Scientist: The target is a TraR/DksA family transcriptional regulator.

Target sequence: MSEENLRQRLAYFQQRLEEAKRRHSAKEPHPRTFDSGYTTETFKTWGESISLINERLATINEQLKAEVRKSNPTREDL

Starting binder: SAKILVKKIDKFISFIENYLASDEAKTMSPDKKQGLKNEIIQGKKVKNEVENTDLSPDKLKEYMSKLKNSKEPVADLTGIPPD

The predicted pose of the binder on its target:
């Protein structure tokens, strides 16, 4: 996966995180999906959404670190 | 329009089905997989209703909104924002 694609995904999930935190703090109900009324934990609360988004950000950041190292094999974590 | 909504639902369902068939989904927890499967199941029910019922504009708007809302948890679960 390209560094450009990873940075686009990073920006997407960073934006999602800030919006999810805002909605969580405002005590907004989680949006109604097609699966509204079924018991998946990931669709019920903003806290669950925030947890997943943080998981994605951690993964993307590790992938970016590896991709940057691949482009600059003699430079580590500058 | 109903035709546009059906096309969008099909695209959304195909995205999830392709992800579930991928190697990345093989390490996904059963609960997260079930979440994706439930969106497919309910999306197909909505598609069938839109295709077979003359729905009001308000109901079409409701389903378009639910589709938009469903894309966020799908992105969170897969790590890939759907189109």
């Amino acid at each position: 996966m390209s560094e450009e694609n990873l940075r686009q995904r990073l920006a997407y999930f960073q934006q999602r995180l800030e919006e999810a935190k805002r909605r969580h703090s405002a005590k907004e109900p989680h949006p109604r999906t097609f699966d509204s009324g079924y018991t998946t934990e990931t669709f019920k609360t903003w806290g669950e959404s925030i947890s997943l988004i943080n998981e994605r950000l951690a993964t993307i950041n590790e992938q970016l670190k590896a991709e940057v190292r691949k482009s600059n094999p003699t430079r580590e974590d500058l | 329009s109903a035709k546009i909504l059906v096309k969008k639902i099909d695209k959304f369902i195909s995205f999830i089905e392709n992800y579930l068939a991928s190697d990345e989904a093989k390490t996904m927890s059963p609960d997260k997989k079930q979440g994706l499967k439930n969106e497919i199941i309910q999306g197909k029910k909505v598609k069938n209703e839109v295709e077979n019922t003359d729905l009001s504009p308000d109901k079409l708007k409701e389903y378009m909104s639910k589709l938009k809302n469903s894309k966020e948890p799908v992105a969170d679960l897969t790590g890939i924002p759907p189109d």

Colleague: All structures and outcomes here are computed, not measured.

Scientist: Does the binder with K66I, E72W, L77F and I80T outperform the starting design?

Colleague: No, it is predicted to underperform badly. The original residues touch target Arg32 to Phe34, Arg16, Phe43 and Arg9, among others. The variant has no reliable bound structure, so no single replacement can be blamed.

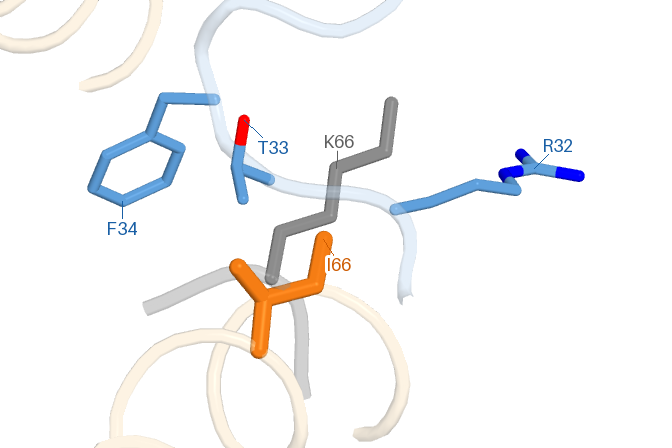
K66I is overlaid on the earlier pose beside target Arg32, Thr33 and Phe34, with the old side chain gray, the new one orange and target residues blue. Throughout, dashed lines are the polar contacts of just the one model drawn; the text counts only contacts that most of the models share.

Scientist: How does G35Y bind compared with the incumbent, our best design so far?

Colleague: More tightly, by prediction, so it is kept. Glycine makes no lasting contact, whereas tyrosine reaches from helix 3 to target Tyr38, Thr39, Thr42 and Phe43 and hydrogen-bonds to Thr39. The ring probably covers a partly aromatic surface that glycine leaves unused.

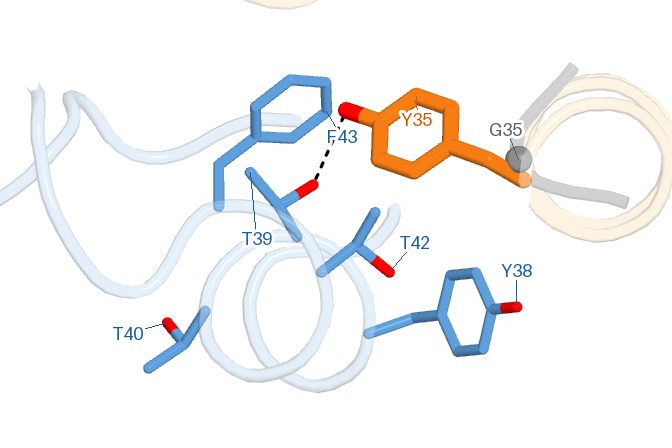
G35Y is shown with target Tyr38, Thr39, Thr42 and Phe43.

Scientist: Should A75E bind worse than the incumbent?

Colleague: Yes, it is expected to. Alanine in helix 4 rests against target Tyr12 and Phe13. Glutamate adds a hydrogen bond to that tyrosine and a salt bridge to target Arg16, but binder Asp76 loses target Ile53 and Arg56, and binder Ile80 loses target Arg9. Accommodating the larger, charged residue may cost more than it gains.

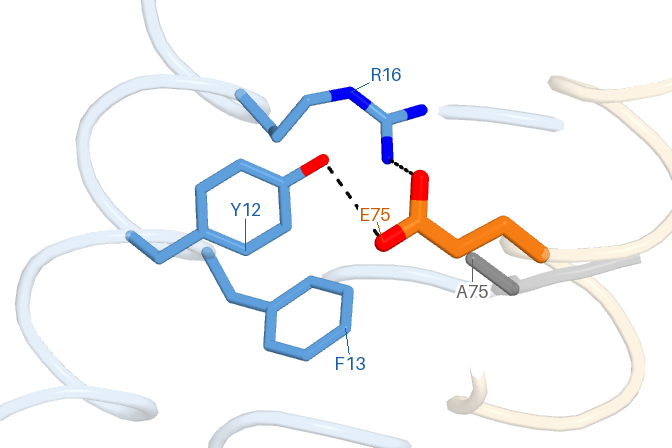
A75E is shown with target Tyr12, Phe13 and Arg16.

Scientist: Does E72D outperform the incumbent?

Colleague: Yes, predicted binding improves, and it carries forward. Glutamate in helix 4 touches target Arg16, with a backbone hydrogen bond. Aspartate forms a salt bridge with that arginine and hydrogen-bonds to target Tyr12. The shorter side chain seems to place the same charge better.

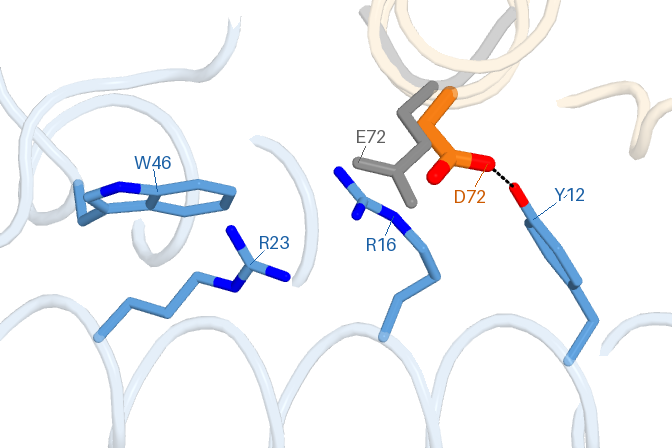
E72D is shown with target Tyr12, Arg16, Arg23 and Trp46.

Scientist: Describe how P73Y binds compared with the incumbent.

Colleague: About equally in the model, so proline stays at this step. Tyrosine in helix 4 trades proline's contact with target Phe43 for His30, Lys44 and a hydrogen bond to Glu48. Binder Tyr35 also loses target Phe43, so gains and losses may cancel.

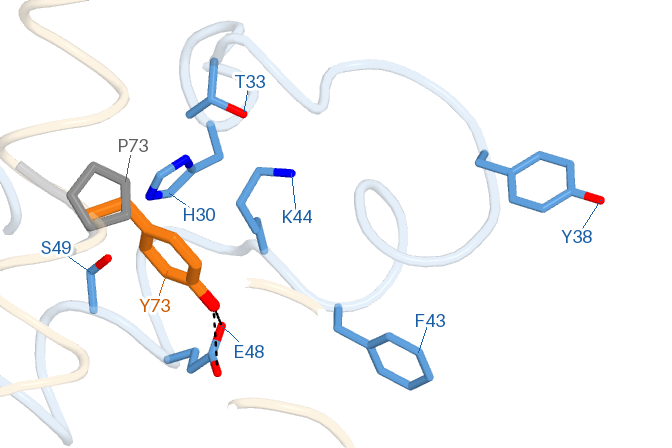
P73Y is shown with target His30, Phe43, Lys44 and Glu48.

Scientist: Should L67K, S70P, D72E and P73Y together bind worse?

Colleague: Yes, far worse by prediction, and no dependable complex emerges. In the incumbent, binder Leu67 lies against target Phe34, and binder Ser70 hydrogen-bonds to that residue's backbone. Lysine brings charge to a nonpolar contact, while proline removes the hydroxyl and can distort helix 4, but neither effect is isolated.

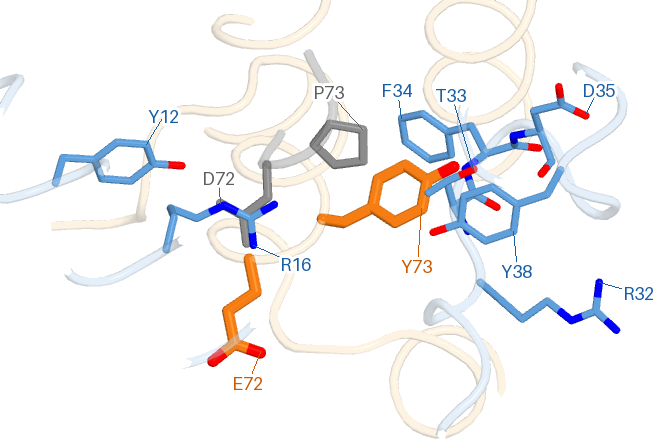
D72E and P73Y are overlaid on the earlier pose with target Tyr12, Arg16 and Phe34.

Scientist: Does combining Q42T, N69S, D72K and P73A beat the incumbent?

Colleague: No, its computed binding falls far short. Binder Lys72 pairs with target Glu19 but gives up aspartate's bonds to target Tyr12 and Arg16. Binder Ser69 loses the hydrogen bond to the backbone of target Arg32, and binder Thr42 no longer reaches target Asp35. Reversing the charge beside an arginine is one plausible cause.

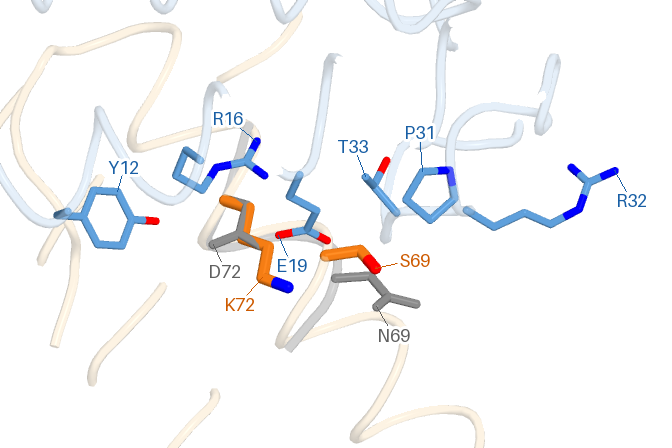
N69S and D72K are shown with target Tyr12, Arg16, Glu19 and Arg32.

Scientist: How does the variant with T27H, K32H, K66L and P73Y compare?

Colleague: It is predicted to bind more tightly, and all four replacements carry forward. Binder Tyr73 now lies against target His30, Pro31, Thr33, Thr39 and Phe43, hydrogen-bonding to His30. Binder Leu66 keeps lysine's contacts without a positive charge beside target Arg32, which now pairs with binder Glu62. The new histidines make little or no contact. Since P73Y alone is neutral, the credit belongs to the combination.

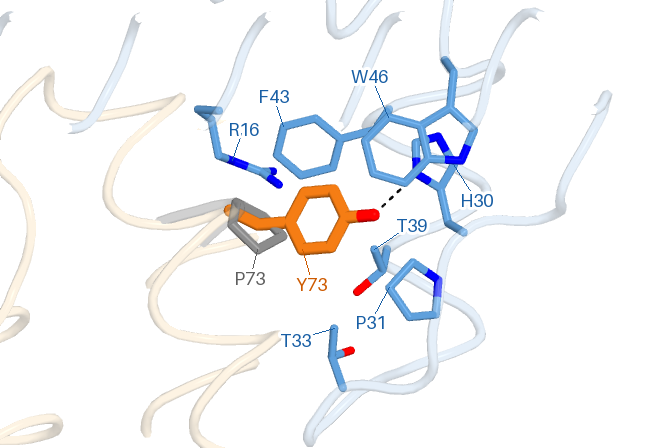
P73Y is shown with target His30, Pro31, Thr33, Thr39 and Phe43.

Scientist: Should Y73D bind worse than this incumbent?

Colleague: Yes, weaker binding is expected. Of tyrosine's partners, aspartate retains only target Phe43. A small, charged group probably cannot cover the surface that the ring does.

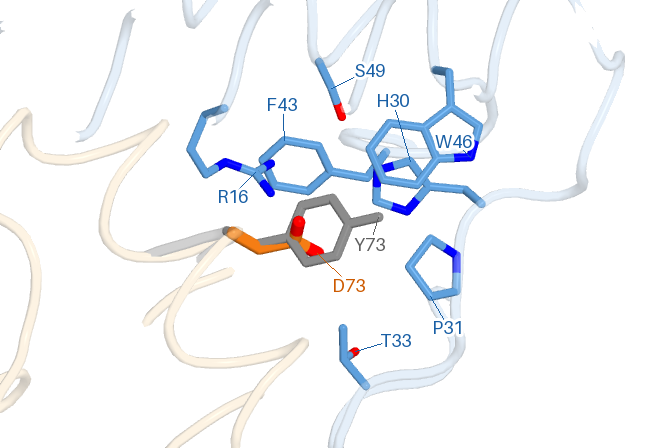
Y73D is shown with target His30, Pro31, Thr33 and Phe43.

Scientist: Does I9Y outperform the incumbent?

Colleague: No, it underperforms in the prediction. Isoleucine in helix 1 touches target Phe34, while tyrosine finds no stable partner. Binder Glu39 and Gln42 also lose contacts with target Asp35, suggesting that the bulkier residue unsettles the fit around this target loop.

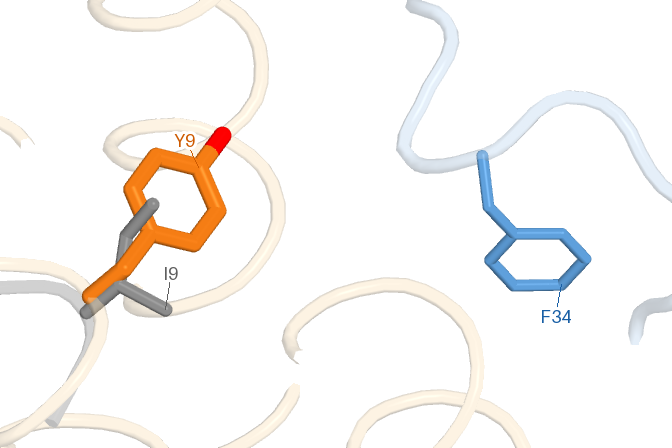
I9Y is shown with target Phe34.

Scientist: Describe binding with D31E, Y35F, N38L and A75I.

Colleague: It is modelled as much weaker. Binder Phe35 holds none of tyrosine's contacts, and binder Leu38 cannot hydrogen-bond to target Asp35 as asparagine does. Binder Ile75 keeps alanine's partners, but nearby Asp72 loses target Tyr12 and Arg16. These lost polar anchors probably matter, though their shares cannot be separated.

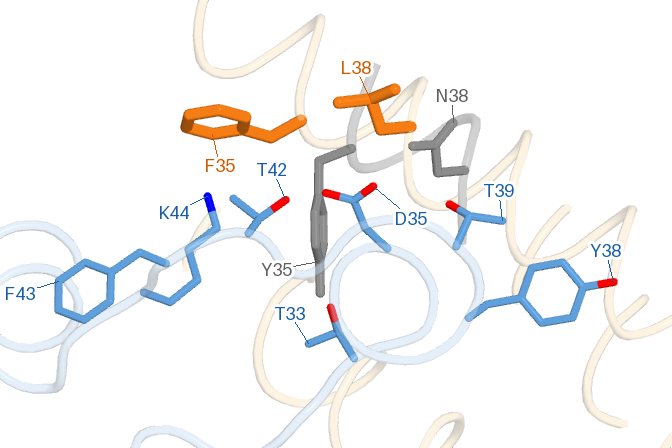
Y35F and N38L are shown with target Asp35, Tyr38, Thr39 and Phe43.

Scientist: Should E39M bind worse?

Colleague: Yes, that is the prediction. Glutamate in helix 3 hydrogen-bonds to the backbone of target Asp35. Methionine merely rests against target Phe34 and Asp35, and binder Tyr73 loses target Phe43. The added nonpolar contact apparently does not repay those losses.

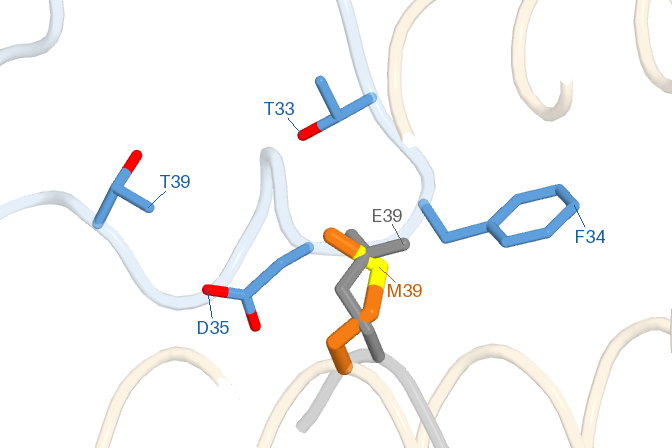
E39M is shown with target Thr33, Phe34, Asp35 and Thr39.

Scientist: Does Y73F outperform the incumbent?

Colleague: No, they are predicted to perform alike, so tyrosine stays. Phenylalanine loses the hydrogen bond to target His30 but keeps the ring's contacts and adds target Trp46. This suggests that the ring matters more than the hydroxyl.

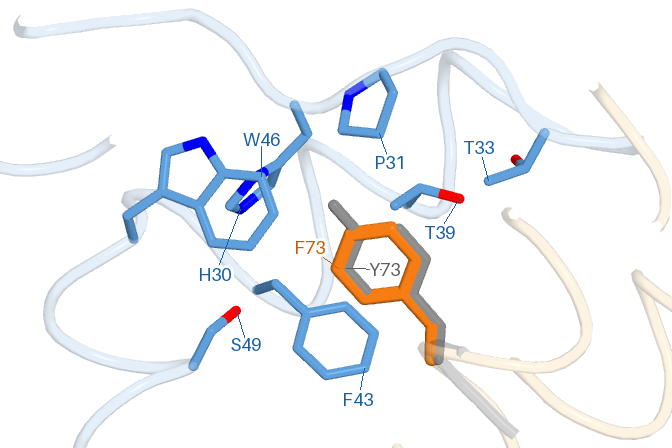
Y73F is shown with target His30, Pro31, Phe43 and Trp46.

Scientist: How does the variant with Q34T, V46I, Y63Q and L67M bind?

Colleague: Much as the incumbent does, by computation, so it is not adopted. Binder Thr34 still meets target Tyr38. Binder Ile46 and Met67 preserve nonpolar contact with target Phe34, which binder position 63 only grazes either way. That may explain the tolerance, although binder Ile9 loses its contact with the ring.

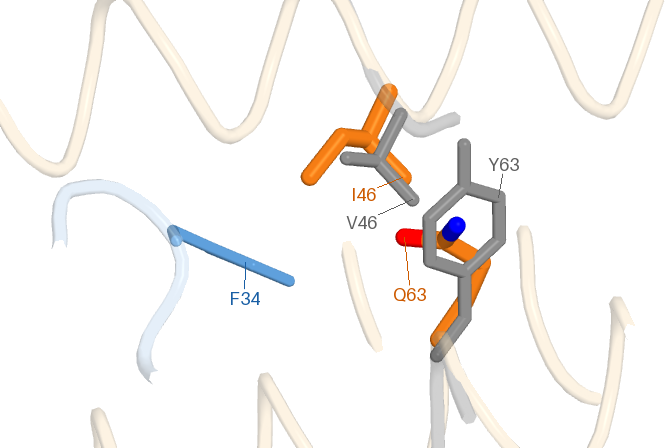
V46I and Y63Q are shown with target Phe34.

Scientist: Should Y73T bind worse than the incumbent?

Colleague: Yes, its predicted binding is weaker. Threonine still touches target His30 and Phe43, but loses Pro31, Thr33, Thr39 and the hydrogen bond. As phenylalanine manages without that bond, reduced coverage is the likelier cause.

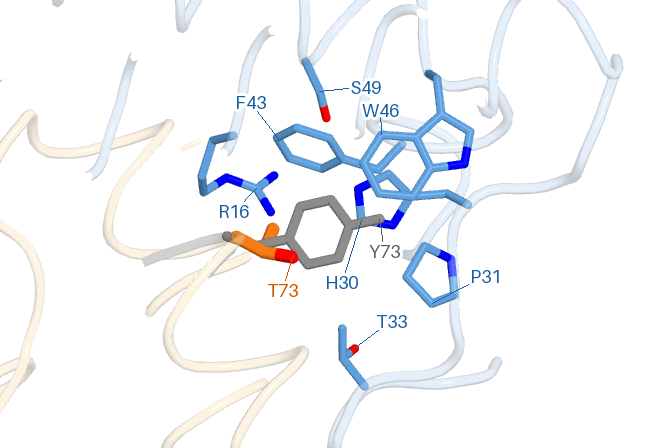
Y73T is shown with target His30, Pro31, Thr33 and Phe43.

Scientist: Does D76F outperform the incumbent?

Colleague: No, their modelled binding is similar, and aspartate stays. Phenylalanine in helix 4 gives up the salt bridge to target Arg16 but lies against Phe13, Arg16 and Ser49, as well as Leu52 and Ile53. Broader packing seems to offset the lost charge pair.

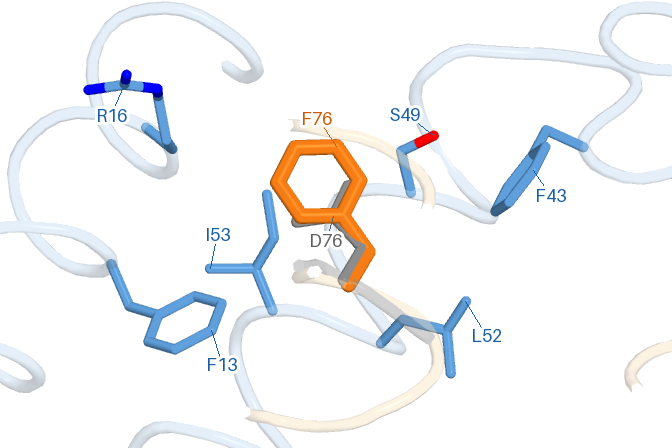
D76F is shown with target Phe13, Arg16, Ser49, Leu52 and Ile53.

Scientist: Which design is best overall?

Colleague: The one carrying T27H, K32H, G35Y, K66L, E72D and P73Y, which is predicted to bind far better than the start.

Final binder: SAKILVKKIDKFISFIENYLASDEAKHMSPDHKQYLKNEIIQGKKVKNEVENTDLSPDKLKEYMSLLKNSKDYVADLTGIPPD

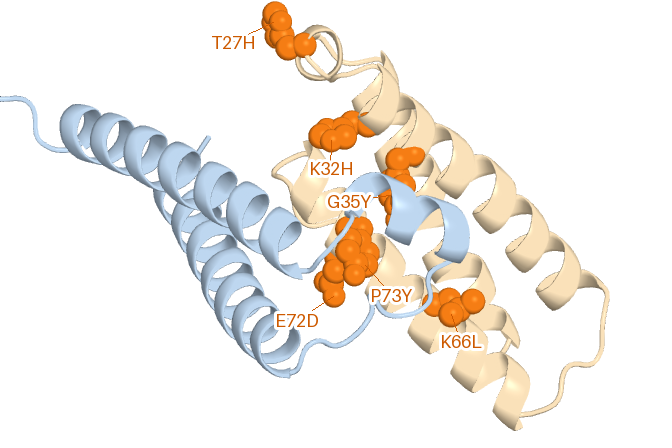
The final complex shows the target in pale blue and the binder in pale orange, with side chains that differ from the start as orange spheres.

Scientist: What does this target want from a binder?

Colleague: The predictions favor nonpolar side chains around target Phe34, from binder positions 9, 12, 46, 66 and 67, with binder Asn38, Glu39, Asn69 and Ser70 hydrogen-bonding to the same loop. They also favor binder Tyr35 against the target helix from Tyr38 to Phe43, and binder Asp72 beside target Tyr12 and Arg16. In the final design, binder position 73 prefers an aromatic ring, while 76 accepts aspartate or phenylalanine.

On the binder, they argue against tyrosine at 9, methionine at 39, small polar residues at 73 and glutamate at 75. Proline at 70 and lysine at 67 or 72 also look risky, though that evidence comes only from combined replacements.